# Mutating a nanobody against molybdopterin synthase sulfur carrier subunit

The target was the molybdopterin synthase sulfur carrier subunit from unclassified Nitrososphaerota.

Target sequence: MTLKVRTFAILREIVGKGQMTLELPRQNEGTTVADLRRRILELYPEIPARKIPFGIAVNAKIVDDKSIINDFDEIALLPPISGG

Starting nanobody, numbered sequentially along the chain: QVQLQESGGGLVQAGESLRLSCAASGGTFYLNAMGWFRQAPGKEREFVASIDVSDGSTYAMDFVKGRFTISRDNSKNTLYLQMNSLKPEDTAVYYCAAKTIIDYEDTVEPTIYWGQGTQVTVSS

Predicted starting complex, target first:
Amino acid sequence: MTLKVRTFAILREIVGKGQMTLELPRQNEGTTVADLRRRILELYPEIPARKIPFGIAVNAKIVDDKSIINDFDEIALLPPISGG
Amino acid sequence: QVQLQESGGGLVQAGESLRLSCAASGGTFYLNAMGWFRQAPGKEREFVASIDVSDGSTYAMDFVKGRFTISRDNSKNTLYLQMNSLKPEDTAVYYCAAKTIIDYEDTVEPTIYWGQGTQVTVSS
């Protein structure tokens, strides 16, 4: 499945743009947010190397890694925003 | 522009079957995926099942797995949802969805199109 993934802040800088596409295989048990996270870390090794944390929002809601992703989901990568 | 028209909805008794159809027309050359969603009264629209246009692989949510089967007829650009063993909780408006992907000048732009919906009502 081909997903559009929006990026923000430090993640936008690492990716080089405010959005990207990812290909993920369909799995019998369902494709999960964990699968998406793993793929992102493979594509952008600077993220784990610098230990940059981020949440994953699906349709504007932060979800855990067990959540199922479908072809029509809107994905956003949300790094922590320092408080300022 | 992809246009989607659902049909096949209606009133049935619990345990019966229905087959929904969705005819796709317009810029269908770029179809990447098609799927079914549903929206029960007072609830958010929820994903039911999808099919990959290129390799035919499918996925259905656990709450319909084993009862609903998604399929597509490539020659007619028609998506189907075979709904068996229907339950009152399956009562909803069912929507067809299609995703196109066009690679244009180094930009990949996914676009999602929706049908108008077809009502399915399952009485006990």

Every structure and binding outcome described here was computed rather than measured.

## Trial 1: A33V and G35D

Predicted affinity after A33V and G35D stood far below that of the starting design, which remained the incumbent. In the binder's CDR1, Ala33 had rested against target Asp71, while Gly35 had grazed target Phe72. The variant could not be placed reliably on the target. An aspartate beside an aromatic ring may have been costly to bury, but the two mutations were not separated.

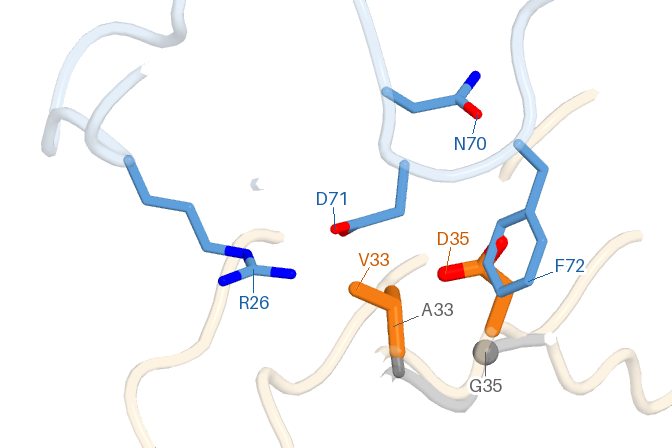
A33V and G35D overlaid on the incumbent's pose near target Asp71 and Phe72, with old side chains gray, new ones orange and target residues blue. Throughout, dashed lines are the polar contacts of just the one model drawn; some don't hold up in repeat predictions, and the text doesn't count them.

## Trial 2: S50R and K99Y

Under S50R and K99Y, predicted affinity for the target went down sharply. Binder Ser50 in CDR2 had hydrogen-bonded to target Asp71. Binder Lys99 in CDR3 had bonded to the backbone of target Thr2 and Asp71 while lying against Phe72. No dependable complex emerged. Lysine offers a flexible stem and a tip that donates several hydrogen bonds, a combination tyrosine probably could not reproduce.

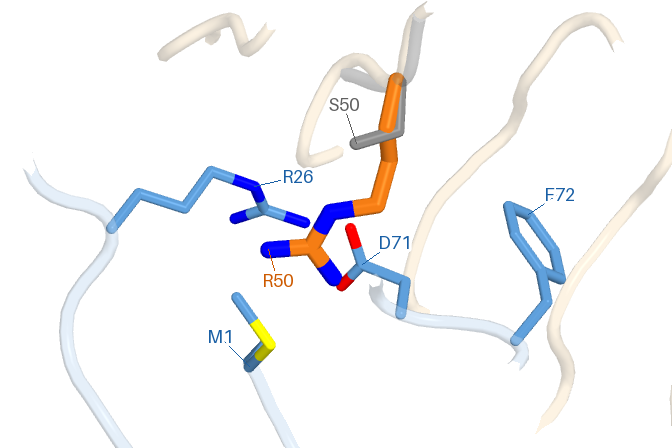
S50R overlaid on the incumbent's pose near target Arg26, Asp71 and Phe72.

## Trial 3: G35Q and S57E

The modelled interaction between the target and the G35Q, S57E variant suffered badly. Binder Ser57 in CDR2 had hydrogen-bonded to target Arg26, and glutamate might have suited that positive charge, yet the variant found no convincing position. With a second substitution at binder Gly35 in a losing variant, crowding near target Phe72 became a plausible cause.

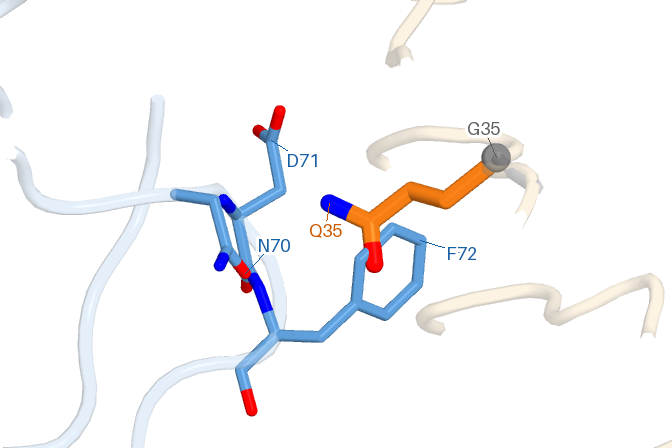
G35Q overlaid on the incumbent's pose near target Asn70, Asp71 and Phe72.

## Trial 4: G35W and V108Q

Computed affinity after G35W and V108Q fell far below the incumbent's. Binder Val108 in CDR3 had leaned on target Thr21, but the new arrangement was too uncertain to show what glutamine did there. Tryptophan put the largest side chain where glycine had none, which again suggested little room at binder position 35.

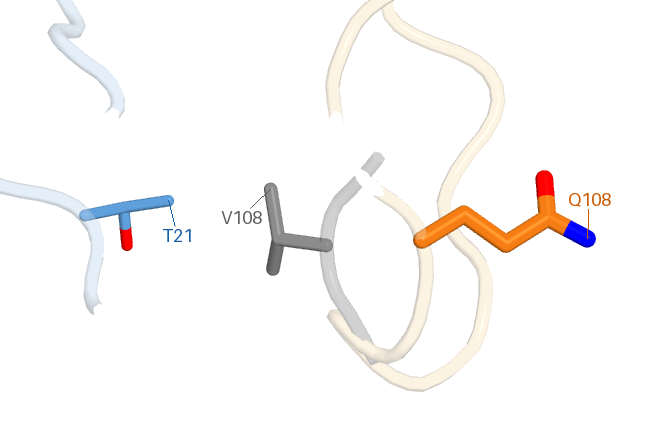
V108Q overlaid on the incumbent's pose beside target Thr21.

## Trial 5: L31I, D52R and T111I

Under L31I, D52R and T111I, expected affinity dropped steeply. Binder Leu31 in CDR1 and Thr111 in CDR3 had made no consistent contact, whereas Asp52 in CDR2 had formed a salt bridge with target Arg26. The variant's placement was unreliable, so the reason could only be inferred: reversing the charge likely turned attraction into repulsion.

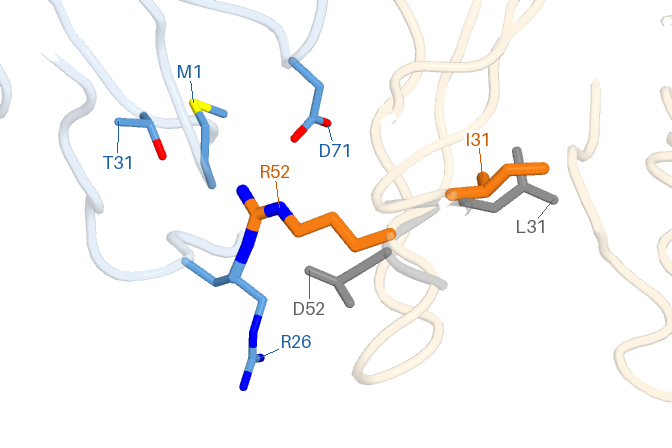
D52R and L31I with target Met1, Arg26, Thr31 and Asp71.

## Trial 6: Y59F and I101L

The predicted interaction between the target and the Y59F, I101L variant benefited, and this design became the incumbent. In CDR2, binder Phe59 kept the tyrosine's contacts with target Gly30 and Ile68 and added Glu29, suggesting that the ring mattered more than the hydroxyl. In CDR3, Leu101 touched target Thr2 as isoleucine had.

Elsewhere, binder Met61 reached target Ile68, Lys99 gained a salt bridge to target Asp71, and Val108 made a backbone hydrogen bond to target Thr21. Binder Ser50 and Ser57 lost their hydrogen bonds. Neither mutation could be credited alone.

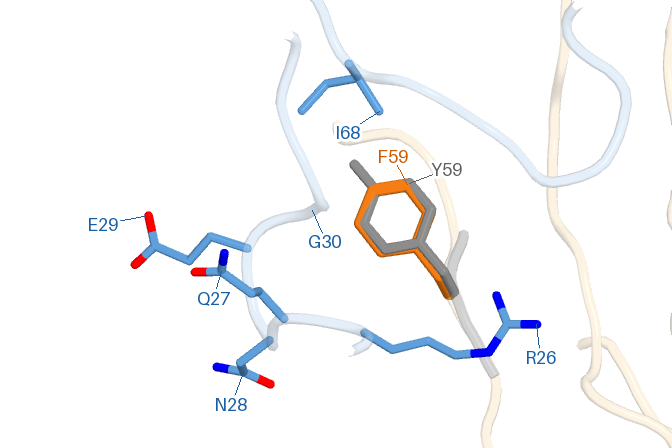
Y59F with the target's Arg26 to Gly30 stretch and Ile68.

## Trial 7: K99H and V108A

Modelled affinity after K99H and V108A stood below that of the incumbent. Binder His99 still touched target Phe72, but lacked lysine's salt bridge to Asp71 and its hydrogen bonds to the target backbone. Binder Ala108 lost hold of target Thr21. Both shorter side chains seemed to lack the necessary reach, and new hydrogen bonds from binder Asn32 and Ser50 did not compensate.

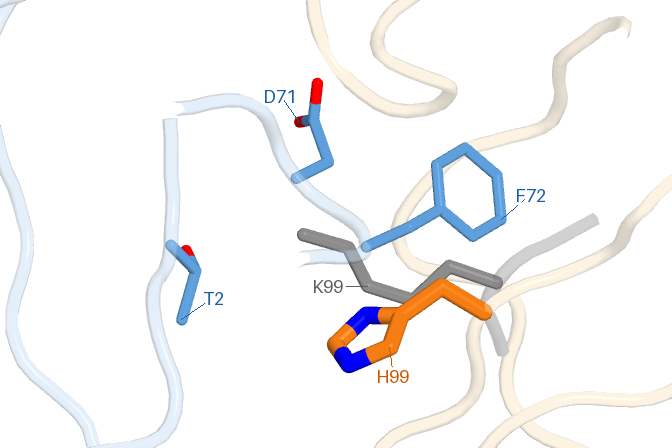
K99H with target Thr2, Asp71 and Phe72.

## Trial 8: M34I and S57W

Under M34I and S57W, computed affinity went down. Binder position 34 in CDR1 only brushed target Phe72 with either side chain. Binder Trp57 lay against target Arg26, which serine had scarcely reached in the incumbent, while binder Met61 left target Ile68. These contacts did not clearly explain the decline.

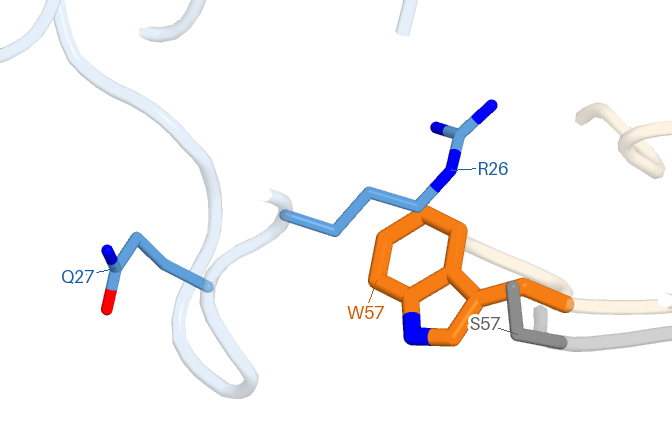
S57W with target Arg26 and Gln27.

## Trial 9: N32V, K99S and T107F

The predicted interaction between the target and the N32V, K99S, T107F variant suffered severely. Binder Asn32 in CDR1 had only skimmed target Asp71, and Thr107 in CDR3 had no regular partner. No trustworthy complex was obtained. The likeliest cause was the loss of binder Lys99, since serine is uncharged and much too short to make the same bonds.

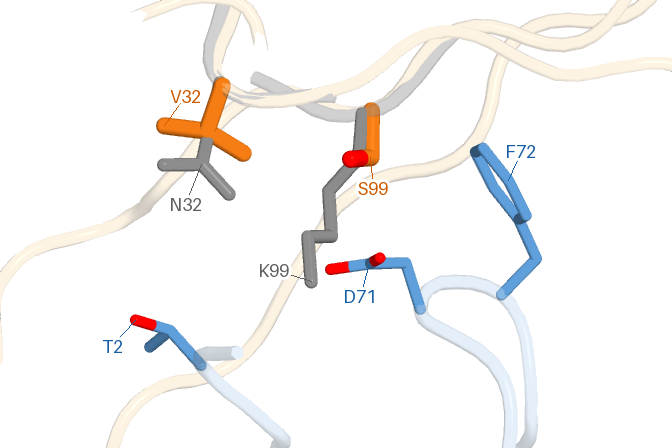
K99S and N32V overlaid on the incumbent's pose near target Thr2, Asp71 and Phe72.

## Trial 10: A33V and D52G

Predicted affinity after A33V and D52G stood above the incumbent's, and both mutations were carried forward. Binder Val33 kept alanine's contact with target Asp71 and also reached Phe72, a natural partner for its extra methyl groups. Binder Gly52 gave up the salt bridge to target Arg26, but binder Asp55 took it over. The hydrogen bonds from binder Ser50 and Ser57 returned, while Lys99 lost its salt bridge and Met61 its contact.

A33V had also appeared in trial 1, so that loss now pointed toward G35D. A mutation from a losing pair can deserve another try.

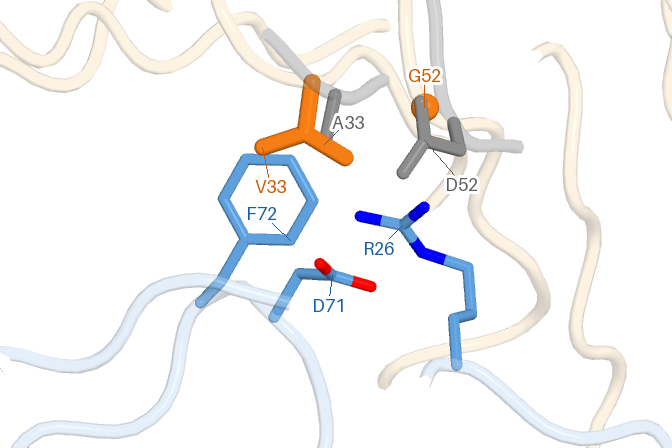
A33V and D52G with target Arg26, Asp71 and Phe72.

## Trial 11: V33P and G52K

Under V33P and G52K, modelled affinity went down markedly. Binder Pro33 still met target Asp71 and Phe72. Binder Lys52 found a salt bridge with target Glu23, as did binder Asp106 with target Lys4. However, target Arg26 lost both Asp55 and Phe59 of the binder. As in trial 5, a positive charge at position 52 may have disturbed that arginine, although proline could also have strained CDR1.

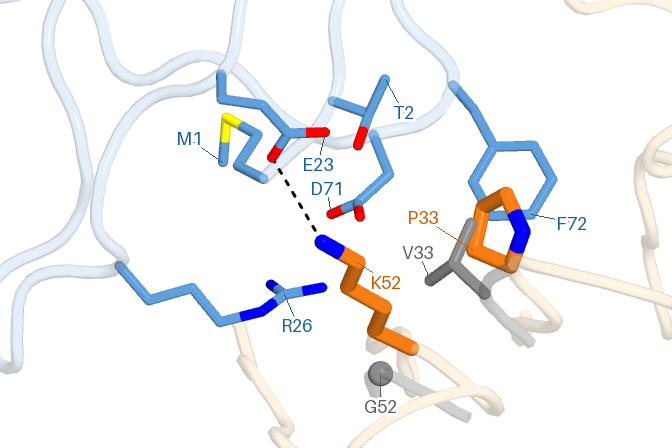
V33P and G52K with target Glu23, Arg26, Asp71 and Phe72.

## Trial 12: S50G and F59W

The computed interaction between the target and the S50G, F59W variant suffered greatly. Binder Gly50 had no hydroxyl to offer target Asp71. Where binder Phe59 had covered target Arg26, Asn28, Gly30 and Ile68, tryptophan kept only Arg26, perhaps because the larger ring fitted poorly. The nanobody shifted, gaining bonds through its Lys99 and Val108 but losing those from Asp55, Ser57 and framework Lys65 to target Arg26 and Asn28.

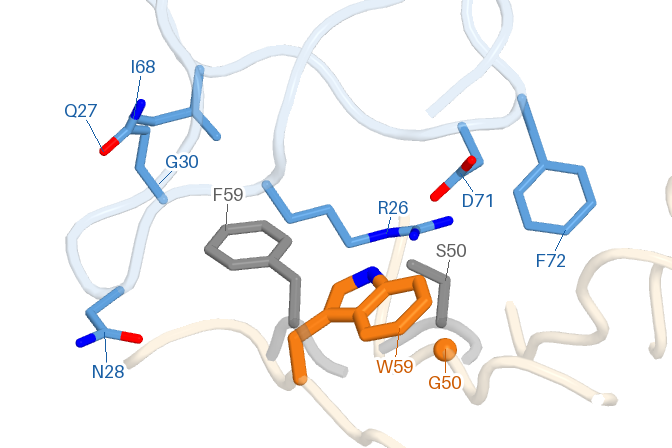
F59W and S50G with target Arg26, Asn28, Gly30, Ile68 and Asp71.

## Trial 13: S50L, T58Q and D106Y

Expected affinity after S50L, T58Q and D106Y lay far below that of the incumbent. Binder Leu50 pressed against target Asp71 without serine's hydrogen bond, plausibly leaving the carboxylate short of polar partners. Binder positions 58 in CDR2 and 106 in CDR3 lost their faint contacts. Framework Phe47 also parted from target Phe72, and binder Phe59 from target Arg26 and Asn28.

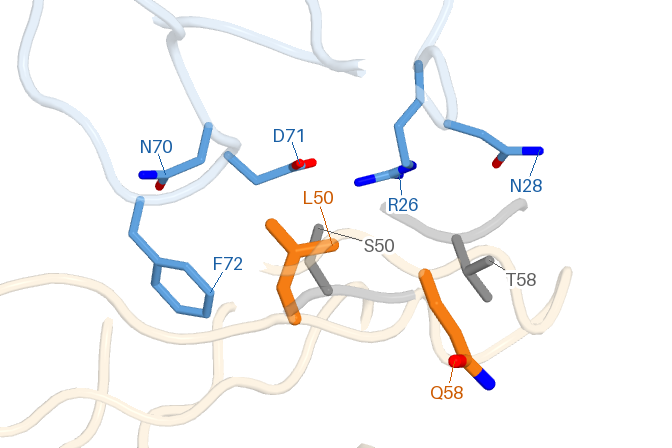
S50L and T58Q with target Arg26, Asn28, Asp71 and Phe72.

## Trial 14: D55Y and A97M

Under D55Y and A97M, predicted affinity fell a long way. Tyrosine removed the charge that had paired binder Asp55 in CDR2 with target Arg26. Methionine added bulk where the small Ala97 in CDR3 already touched target Phe72. Either could have been responsible, and the variant yielded no credible complex to inspect.

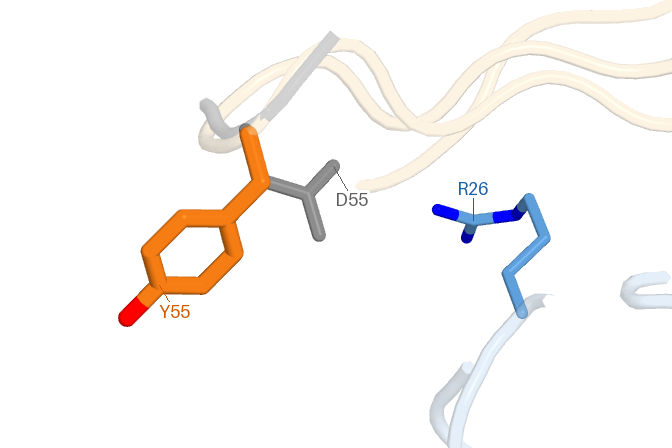
D55Y overlaid on the incumbent's pose beside target Arg26.

## Trial 15: L101I, D103E and P110L

The modelled interaction between the target and the L101I, D103E, P110L variant benefited, making it the incumbent. All three mutations lay in CDR3. Binder Ile101, a return to the starting residue, extended its contact from target Thr2 to Leu3, Lys4 and Thr21. Binder Asp103 had hardly reached target Thr21, whereas Glu103 hydrogen-bonded to that residue's side chain and backbone, touched target Met20 and formed a salt bridge with target Lys17. Binder Leu110 kept proline's contact with target Lys4.

Binder Asn32 and Ser57 gained hydrogen bonds, while Glu109 lost its salt bridge to target Lys4. Glutamate's extra methylene plausibly helped the loop reach the target's strands, but no variant isolated it.

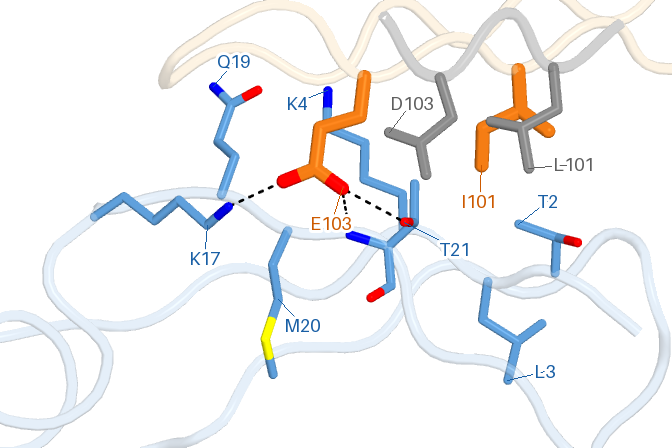
L101I and D103E with target Thr2, Leu3, Lys4, Lys17, Met20 and Thr21.

## Trial 16: F59R and V108A

Computed affinity after F59R and V108A stood below the incumbent's. Binder Arg59 retained target Arg26 and Gly30 but lost Asn28 and Ile68. Binder Val108 had by now spread across target Lys4, Gln19, Met20 and Thr21, and alanine kept only a backbone hydrogen bond to Gln19. Both mutations removed nonpolar packing, which probably explained the decline.

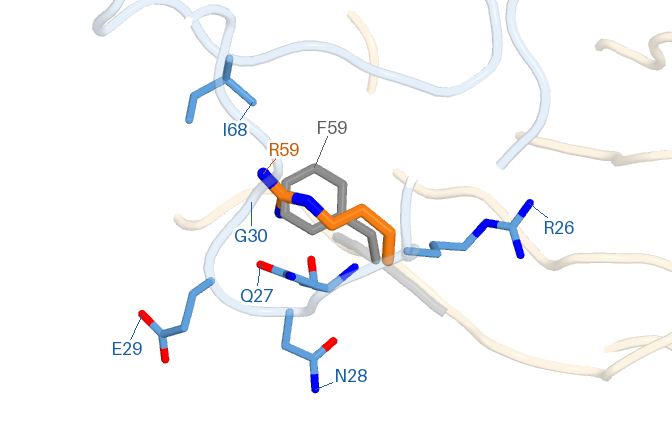
F59R with target Arg26, Asn28, Gly30 and Ile68.

## Trial 17: S50R, F59Y and I101V

Under S50R, F59Y and I101V, expected affinity went down. Binder Arg50 replaced serine's hydrogen bond to target Asp71 with a salt bridge, but came close to the like-charged target Arg26, which lost its bonds to binder Ser57. Binder Tyr59 traded target Arg26 and Asn28 for Glu29, and the smaller Val101 touched only target Thr2. Repulsion and thinner packing may together have outweighed the new charge pair.

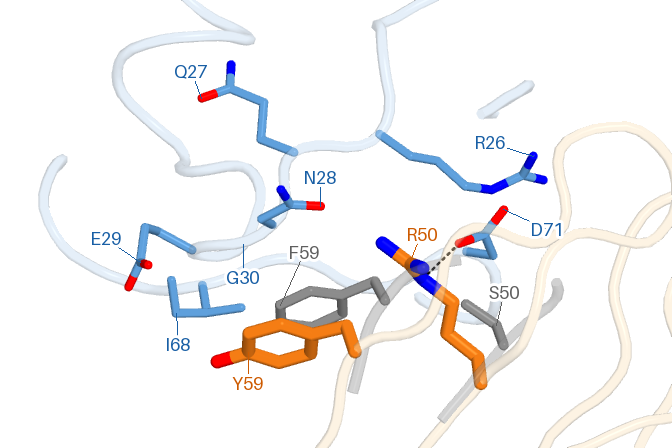
F59Y and S50R with target Arg26, Glu29, Gly30, Ile68 and Asp71.

## Trial 18: V33L and A98M

The predicted interaction between the target and the V33L, A98M variant suffered heavily. Binder Leu33 met target Asp71 and Phe72 as valine had, and position 98 in CDR3 still only grazed Phe72. The unchanged contacts offered no explanation, though the added bulk might have strained the nanobody itself.

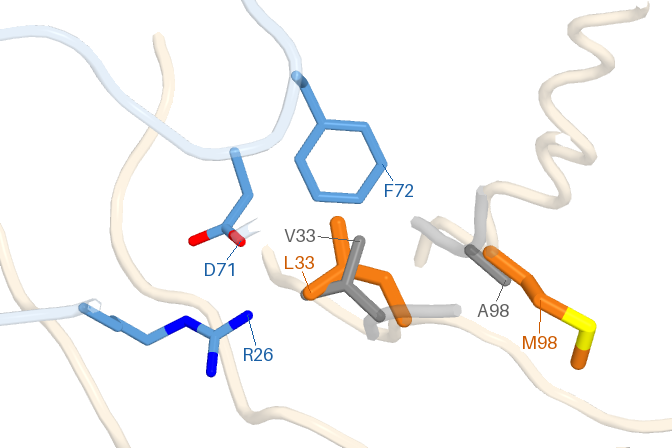
V33L and A98M with target Arg26, Asp71 and Phe72.

## Trial 19: A97Y and I112F

Modelled affinity after A97Y and I112F stood far below that of the incumbent. Binder Ala97 and Ile112 in CDR3 had both sat against target Phe72, and with aromatic rings in their place no reliable binding position was found. As in trial 14, the space around that phenylalanine may have been overfilled.

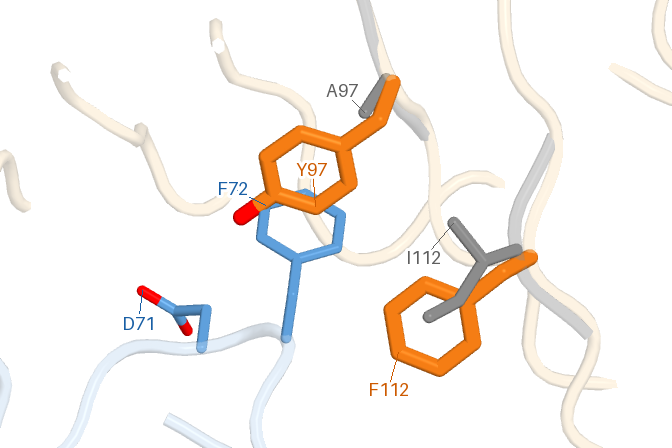
I112F and A97Y overlaid on the incumbent's pose near target Asp71 and Phe72.

## The design with A33V, D52G, Y59F, D103E and P110L

The best design was the incumbent from trial 15, with predicted binding far better than the starting nanobody's and a confidently modelled interface. It carried A33V, D52G, Y59F, D103E and P110L, with position 101 back at isoleucine.

Final sequence: QVQLQESGGGLVQAGESLRLSCAASGGTFYLNVMGWFRQAPGKEREFVASIGVSDGSTFAMDFVKGRFTISRDNSKNTLYLQMNSLKPEDTAVYYCAAKTIIEYEDTVELTIYWGQGTQVTVSS

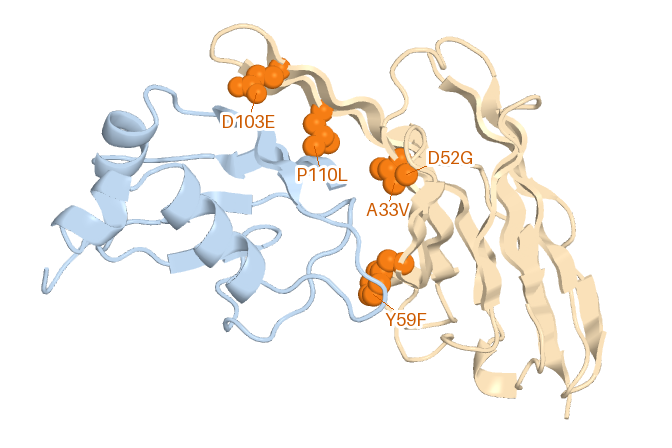
The whole final complex, with the target pale blue, the binder pale orange and the side chains that differ from the start as orange spheres.

## What this target wanted from a binder

The predictions favored a close nonpolar fit around target Phe72, supplied by binder Val33, Ala97, Ile112 and framework Phe37 and Phe47. Beside it they favored hydrogen-bond donors: a small Ser50 for target Asp71, and a long Lys99 for the backbone of target Thr2 and Asp71.

At target Arg26, the preferred binder combined an acidic Asp55, a hydrogen-bonding Ser57 and glycine at 52, with Phe59 spanning that target loop and Ile68. Along the target's strands, the predictions favored branched nonpolar residues at binder positions 101 and 108, leucine at 110, and a glutamate at 103 that reached target Lys17 and Thr21.

The predictions disfavored side chains at binder position 35, extra bulk at 97, positive charge at 50 or 52, shorter residues at 101 or 108, and every tested replacement of Ser50 or Lys99. Because mutations always came in groups, these preferences remained inferences from recurring patterns.